The target is a DUF952 domain-containing protein: MSIILHIARRQDWEASVPYGYYEPDSLDTDGFIHCSTIGQTVDIANQFYANQQDLVLLCIDKYQTEAEVKYEVPACAGDEWAGSLFPRIYGPLNLSAVVLVVEFVPGEDGMFKLPAEIGWLIASLN

The starting nanobody, numbered sequentially along its chain, is: QVQLQESGGGLVQAGSSLRLACAATGSDFTIYQIGWYRQAPGKQRGMVAIIINGRGTIYADSVKGRFTISRDNAKNTVYLQMNSLKPEDTATYYCHALLVIPEGGKTIWRWYWGQGTQVTVSS

This is the structural model for those sequences.
């Protein structure tokens, strides 16, 4: 599967778009853009983004990125994520690799669910 | 100033067809992502069909095979051809677009919603 996901605040996404590249602060602080697989994204959102509004999911074709994508174990993920490999983009994200942008909002219980658009995107690529 | 204007909704009998149009008007922009969402009373707004970057298309399962989304780049217009309409297709249909707007040597990426057009399918 070529699709990896990035959770972004709407403001950061809109502010980062002016040059056709998305360059979040993590490029400066960590050296890469934090991504997740489709199977990881909801659990990451519920653990680290609970009750946050105004998020978007960037659906990225990792084979169209100009920067290298590596799968690595996160340094500070705690025991629940030990040994799990997460996709990381090592450089600015060219927006031509972003194939879909969807709103990512919590439900009434404050918990995130995978947007239906993601499932339909995956089906359309097969 | 950019605007999305929907047209083509109406009241039809089950089994009929309708063609919705969404015209994007205004000064300099390009369409990055555009599609149709719908909302029936008491329901959440849901995706119907989207043209994604690179001219791929996505359809909700409930409309796949019956609805076709298409784009006329010369007119900045996206169409939704809706065939074999069913009463459960009754909803307000909204155009939703992510546009790329040049501004002072850079680009701004902004979402726009249309006002909606009503489609009512009677049995």
């Amino acid at each position: 599967m070529s699709i990896i996901l990035h959770i972004a605040r709407r403001q950061d996404w809109e502010a980062s778009v002016p040059y056709g590249y998305y360059e979040p602060d993590s490029l400066d602080t960590d050296g890469f853009i934090h991504c997740s697989t489709i199977g990881q994204t909801v659990d990451i959102a519920n653990q680290f983004y609970a009750n946050q509004q105004d998020l978007v999911l960037l659906c990225i074709d990792k084979y169209q990125t100009e920067a290298e994508v590596k799968y690595e174990v996160p340094a500070c993920a705690g025991d629940e994520w030990a040994g799990s490999l997460f996709p990381r983009i090592y450089g600015p994200l060219n927006l031509s690799a972003v194939v879909l942008v969807v709103e990512f909002v919590p439900g009434e219980d404050g918990m995130f669910k995978l947007p239906a658009e993601i499932g339909w995107l995956i089906a359309s690529l097969n | 100033q950019v605007q999305l204007q929907e047209s083509g909704g109406g009241l039809v009998q089950a089994g009929s067809s309708l063609r919705l149009a969404c015209a994007a008007t205004g000064s300099d922009f390009t369409i990055y992502q555009i599609g149709w969402y719908r909302q029936a009373p008491g329901k959440q707004r849901g995706m119907v069909a989207i043209i994604i970057n690179g001219r791929g298309t996505i359809y909700a399962d409930s409309v796949k095979g019956r609805f076709t989304i298409s784009r006329d780049n010369a007119k900045n217009t996206v169409y939704l051809q809706m065939n074999s309409l069913k009463p459960e297709d009754t909803a307000t249909y909204y155009c939703h677009a992510l546009l790329v707007i040049p501004e002072g040597g850079k680009t701004i990426w902004r979402w726009y919603w249309g006002q909606g057009t009503q489609v009512t399918v009677s049995s």

All structures and changes in binding here are predictions, not measurements.

What does Y32F+Y59F do to the starting nanobody?

The modelled interaction gets stronger, and this variant becomes the incumbent, the design to beat. In CDR1, Y32 hydrogen-bonds to the backbone of target L95 and V98, whereas F32 rests against target V98 and V101, a greasy patch that may suit it better. Binder position 59 only grazes target W120 either way, and binder R55 gains contact with target V99. Neither substitution can be credited alone.

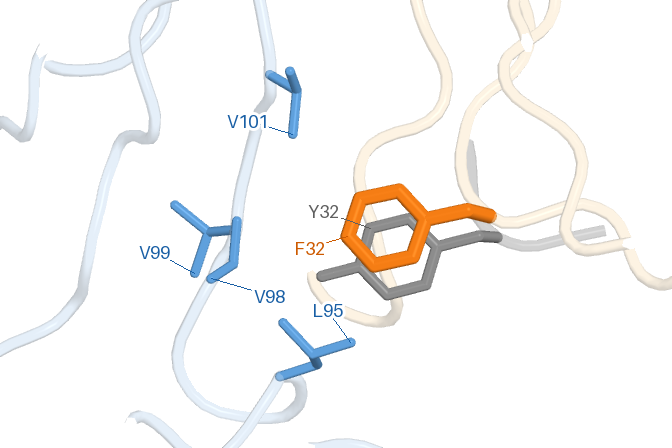
Y32F beside target L95, V98, V99 and V101, with the old side chain gray, the new orange and the target blue. Throughout, dashed lines are the polar contacts of just the one model drawn; a bond that most other predictions lack is treated as absent in the text.

How does N53G+T107I fare?

It is much less likely to bind, by the model, and has no reliable placement, so the incumbent stays. N53 in CDR2 hydrogen-bonds to the backbone of target V98 and pairs main chains with V99, while T107 in CDR3 bonds to target V17's backbone. Removing both polar side chains may loosen these anchors.

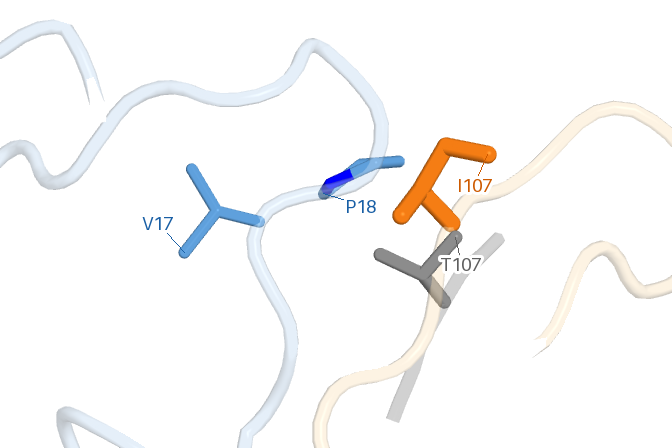
T107I with target V17 and P18.

What happens with F32Y+N53D?

Predicted binding is far weaker, and no convincing complex forms. Tyrosine is already accommodated in the starting nanobody, so suspicion falls on aspartate, which adds a charge and cannot donate a side-chain hydrogen bond to target V98's backbone. The trial does not isolate it, however.

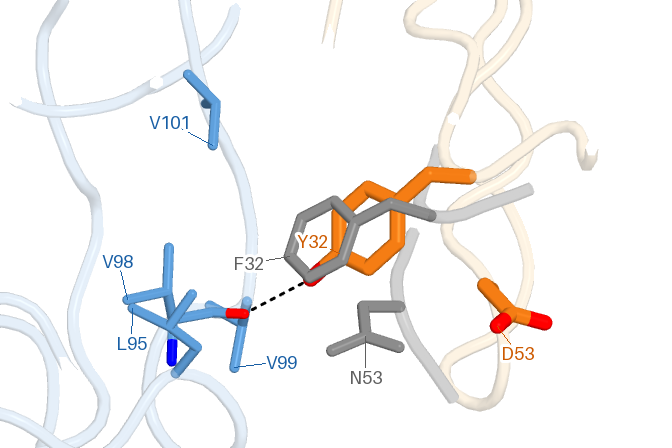
F32Y+N53D near target L95, V98, V99 and V101.

And with R55G+L98F?

The modelled interaction gets much weaker, leaving the nanobody's position uncertain. Glycine in CDR2 gives up R55's salt bridge to target D61, hydrogen bond to the S96 backbone and contact with V99. In CDR3, phenylalanine may be too bulky where L98 meets target V101.

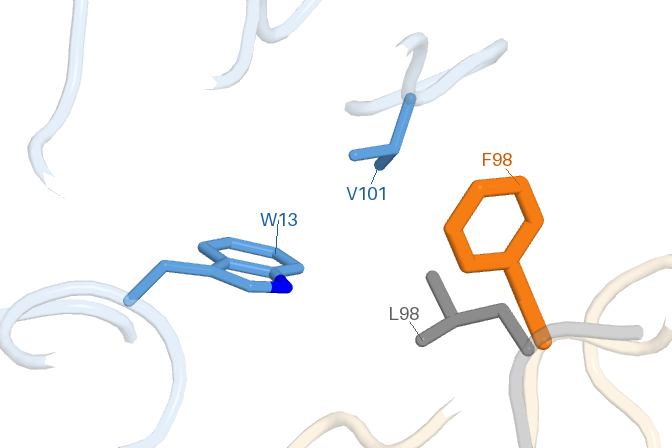
L98F overlaid on the incumbent's pose, with target W13 and V101.

Does L98V+I108L change anything?

Predicted binding is about the same, and the incumbent is kept. The shorter valine loses steady contact with target V101, while L108 meets target S16 where I108 skims E14. Binder W111 picks up target V56 and E103, and binder I50 leaves target L100, so gains and losses may cancel.

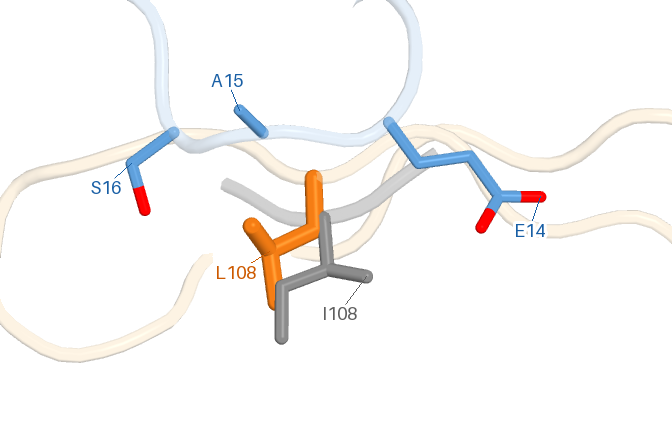
I108L beside target E14, A15 and S16.

What comes of F32L+K106T?

By the model, binding becomes far less likely, with no dependable pose. The incumbent sets F32 against target V98 and V101, and K106 of CDR3 against target S16. Leucine lacks the ring's broad face and threonine lacks lysine's reach, so either could be responsible.

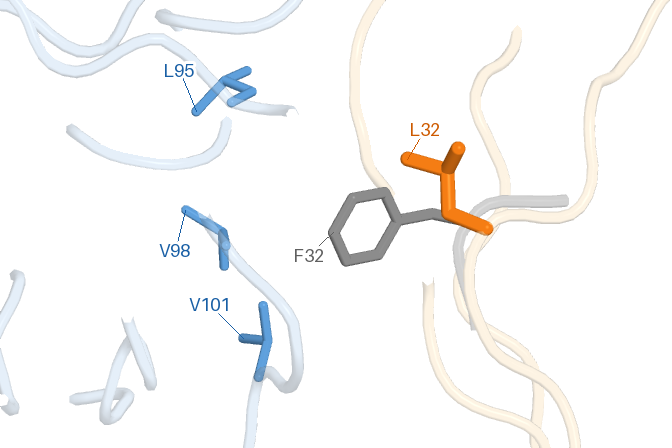
F32L with target L95, V98 and V101.

What does Q33Y do on its own?

This variant is predicted to bind much more weakly and cannot be placed with confidence. Q33 in CDR1 lies against target L100 and hydrogen-bonds to the V101 backbone. A large, rigid ring probably cannot put its polar group where glutamine's amide sits.

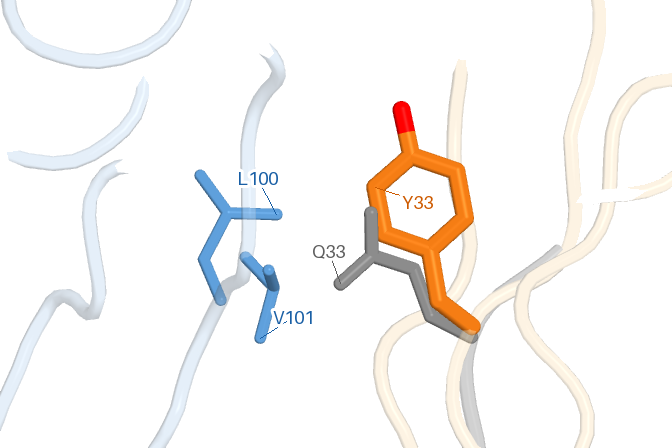
Q33Y superimposed on the incumbent's pose, near target L100 and V101.

How does I52L compare?

It is predicted to bind more tightly and becomes the incumbent. In CDR2, I52 only brushes target V99, L100 and L121, whereas L52 settles against L100 and L121. Leucine is the same size but branches farther from the backbone, which seems to fit this hydrophobic junction of strand and helix.

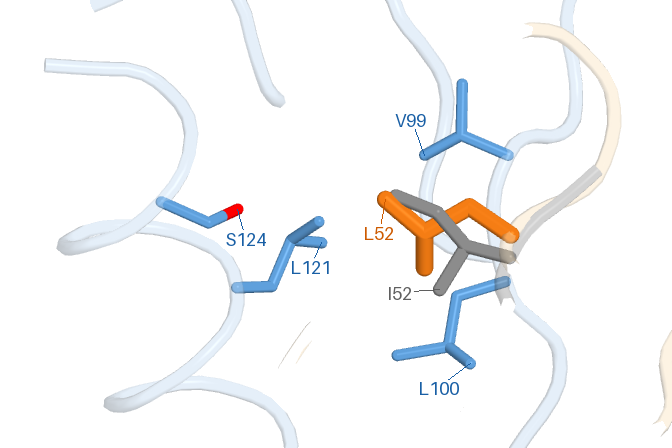
I52L among target V99, L100, L121 and S124.

What follows from I50V+W109F?

The modelled interaction weakens sharply. Shortening I50 in CDR2 leaves only a glancing contact with target L100. In CDR3, F109 still meets target W13 and L95, but packing against E14 replaces a main-chain hydrogen bond to it. Either loss could contribute.

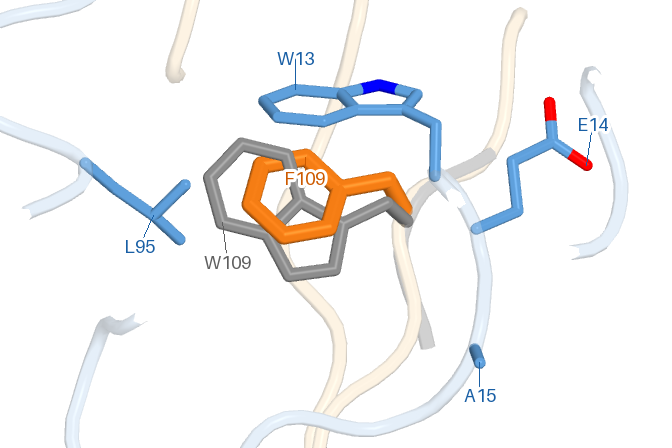
W109F with target W13, E14, A15 and L95.

Where does F32S+I108M lead?

The model makes binding much less likely and finds no trustworthy arrangement. Small, polar serine is a poor substitute for the ring resting on target V98. That seems the likelier cause, since binder I108 hardly reaches target E14 and S16, though methionine is not tested separately.

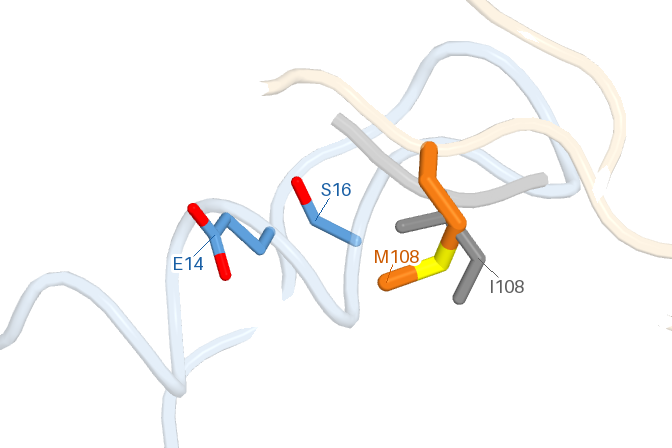
I108M near target E14 and S16.

What is the effect of I58V+T107I?

The pair is predicted to bind more weakly. V58 in CDR2 still touches target W120 and L121, with less hydrophobic surface to offer. Binder I107 keeps a backbone hydrogen bond to target S16 and meets P18, but loses threonine's bond to the V17 backbone, perhaps a poor trade.

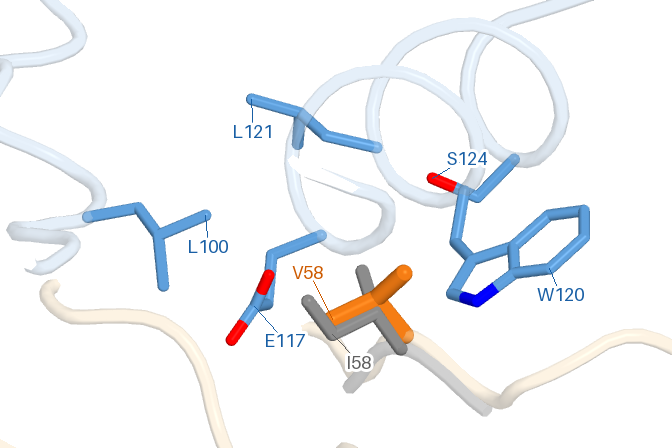
I58V beside target L100, E117, W120, L121 and S124.

How about I108H+W111F?

Predicted binding tightens, and both CDR3 substitutions join the incumbent. H108 has no lasting contact where I108 grazes target E14 and S16, and F111 sits against target V101 just as W111 does. These contacts do not explain the gain.

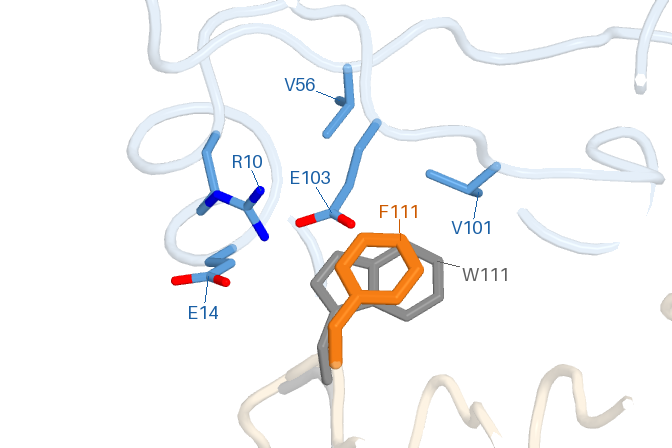
W111F with target R10, E14, V56, V101 and E103.

What does T107P+H108V bring?

The modelled interaction gets weaker, so neither substitution is kept. P107 leans on target P18, where threonine only skims V17 and P18, and V108 adds a faint touch on target E14. The added contact does not account for the decline, though proline might constrain CDR3 unfavorably.

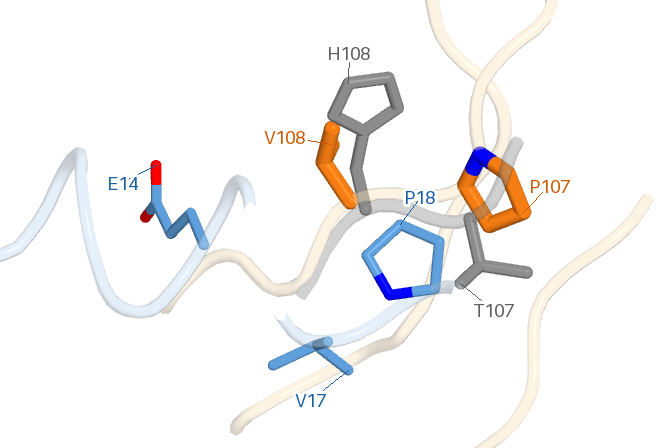
T107P+H108V near target E14, V17 and P18.

How does the nanobody respond to N53S+R110Y?

It is far less likely to bind, by the model, and lacks a credible pose. Serine may be too short to reproduce N53's hydrogen bond to target V98's backbone and its packing against V99. R110 in CDR3 scarcely meets target E14, but its replacement could also matter.

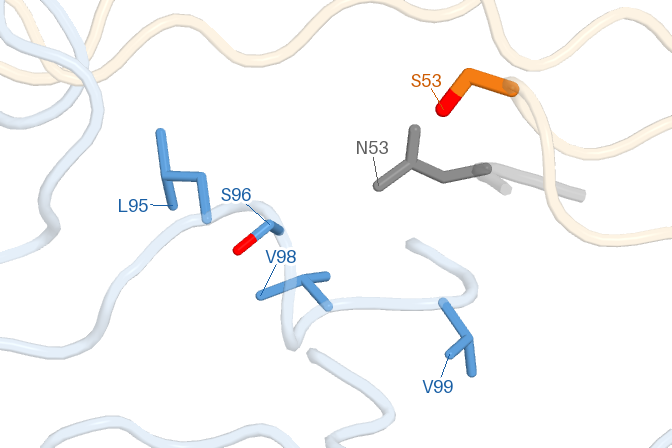
N53S laid onto the incumbent's pose, with target L95, S96, V98 and V99.

Does W109L make a difference?

The modelled interaction is essentially unchanged, and the incumbent stands. Leucine covers target W13, V17 and L95 as tryptophan does, and binder N53 gains a hydrogen bond to target L95's backbone. An aromatic ring thus seems unnecessary here, and smaller size at this position is unlikely to explain the I50V+W109F result.

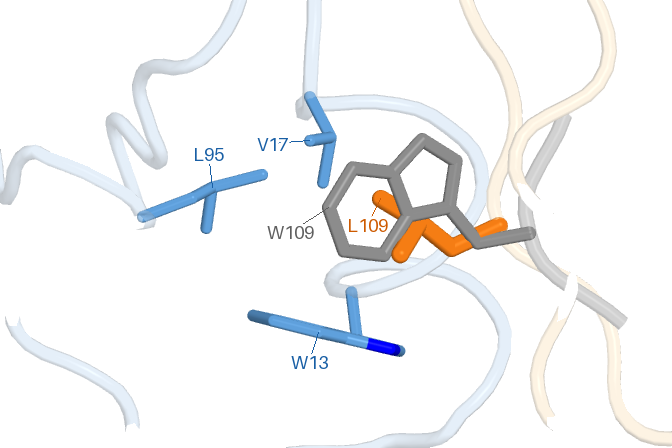
W109L among target W13, V17 and L95.

What about Q33N?

Much weaker binding is predicted, with no well-defined complex. Asparagine keeps the amide but is one carbon shorter, probably too short to lie along target L100 and reach the V101 backbone. Together with Q33Y, this suggests that both length and shape matter.

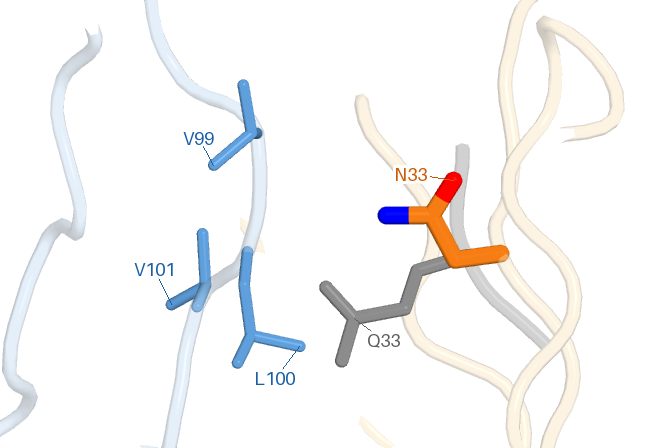
Q33N overlaid on the incumbent's pose, beside target V99, L100 and V101.

Which design comes out best?

The nanobody carrying Y32F+I52L+Y59F+I108H+W111F is predicted to bind far more tightly than the start, though confidence in its modelled interface is only moderate. Its sequence is: QVQLQESGGGLVQAGSSLRLACAATGSDFTIFQIGWYRQAPGKQRGMVAIILNGRGTIFADSVKGRFTISRDNAKNTVYLQMNSLKPEDTATYYCHALLVIPEGGKTHWRFYWGQGTQVTVSS

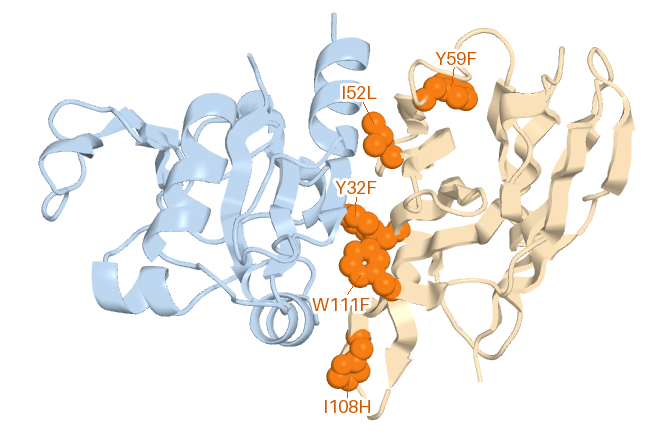
The final complex, with the target pale blue, the binder pale orange and side chains that differ from the start as orange spheres.

What does this target want from a binder?

The predictions favor hydrophobic cover for the target's V98 to V101 stretch and the nearby helix. Binder F32 covers target V98, binder I50 and L52 meet target L100, and binder L98 and F111 meet target V101. On the helix, target W120 takes the binder's M47, I58 and A60, target L121 takes L52 and I58, and target E117 hydrogen-bonds with framework Y37. The target's W13, V17 and L95 patch accepts tryptophan or leucine at binder position 109.

They also favor glutamine at binder position 33 and, less certainly, asparagine at 53, both bonding to the target's backbone. They argue against a shorter or bulkier replacement for Q33. Replacing N53 or T107, or shrinking F32, I50, R55 or I58, also looks unfavorable, although that evidence comes only from paired substitutions.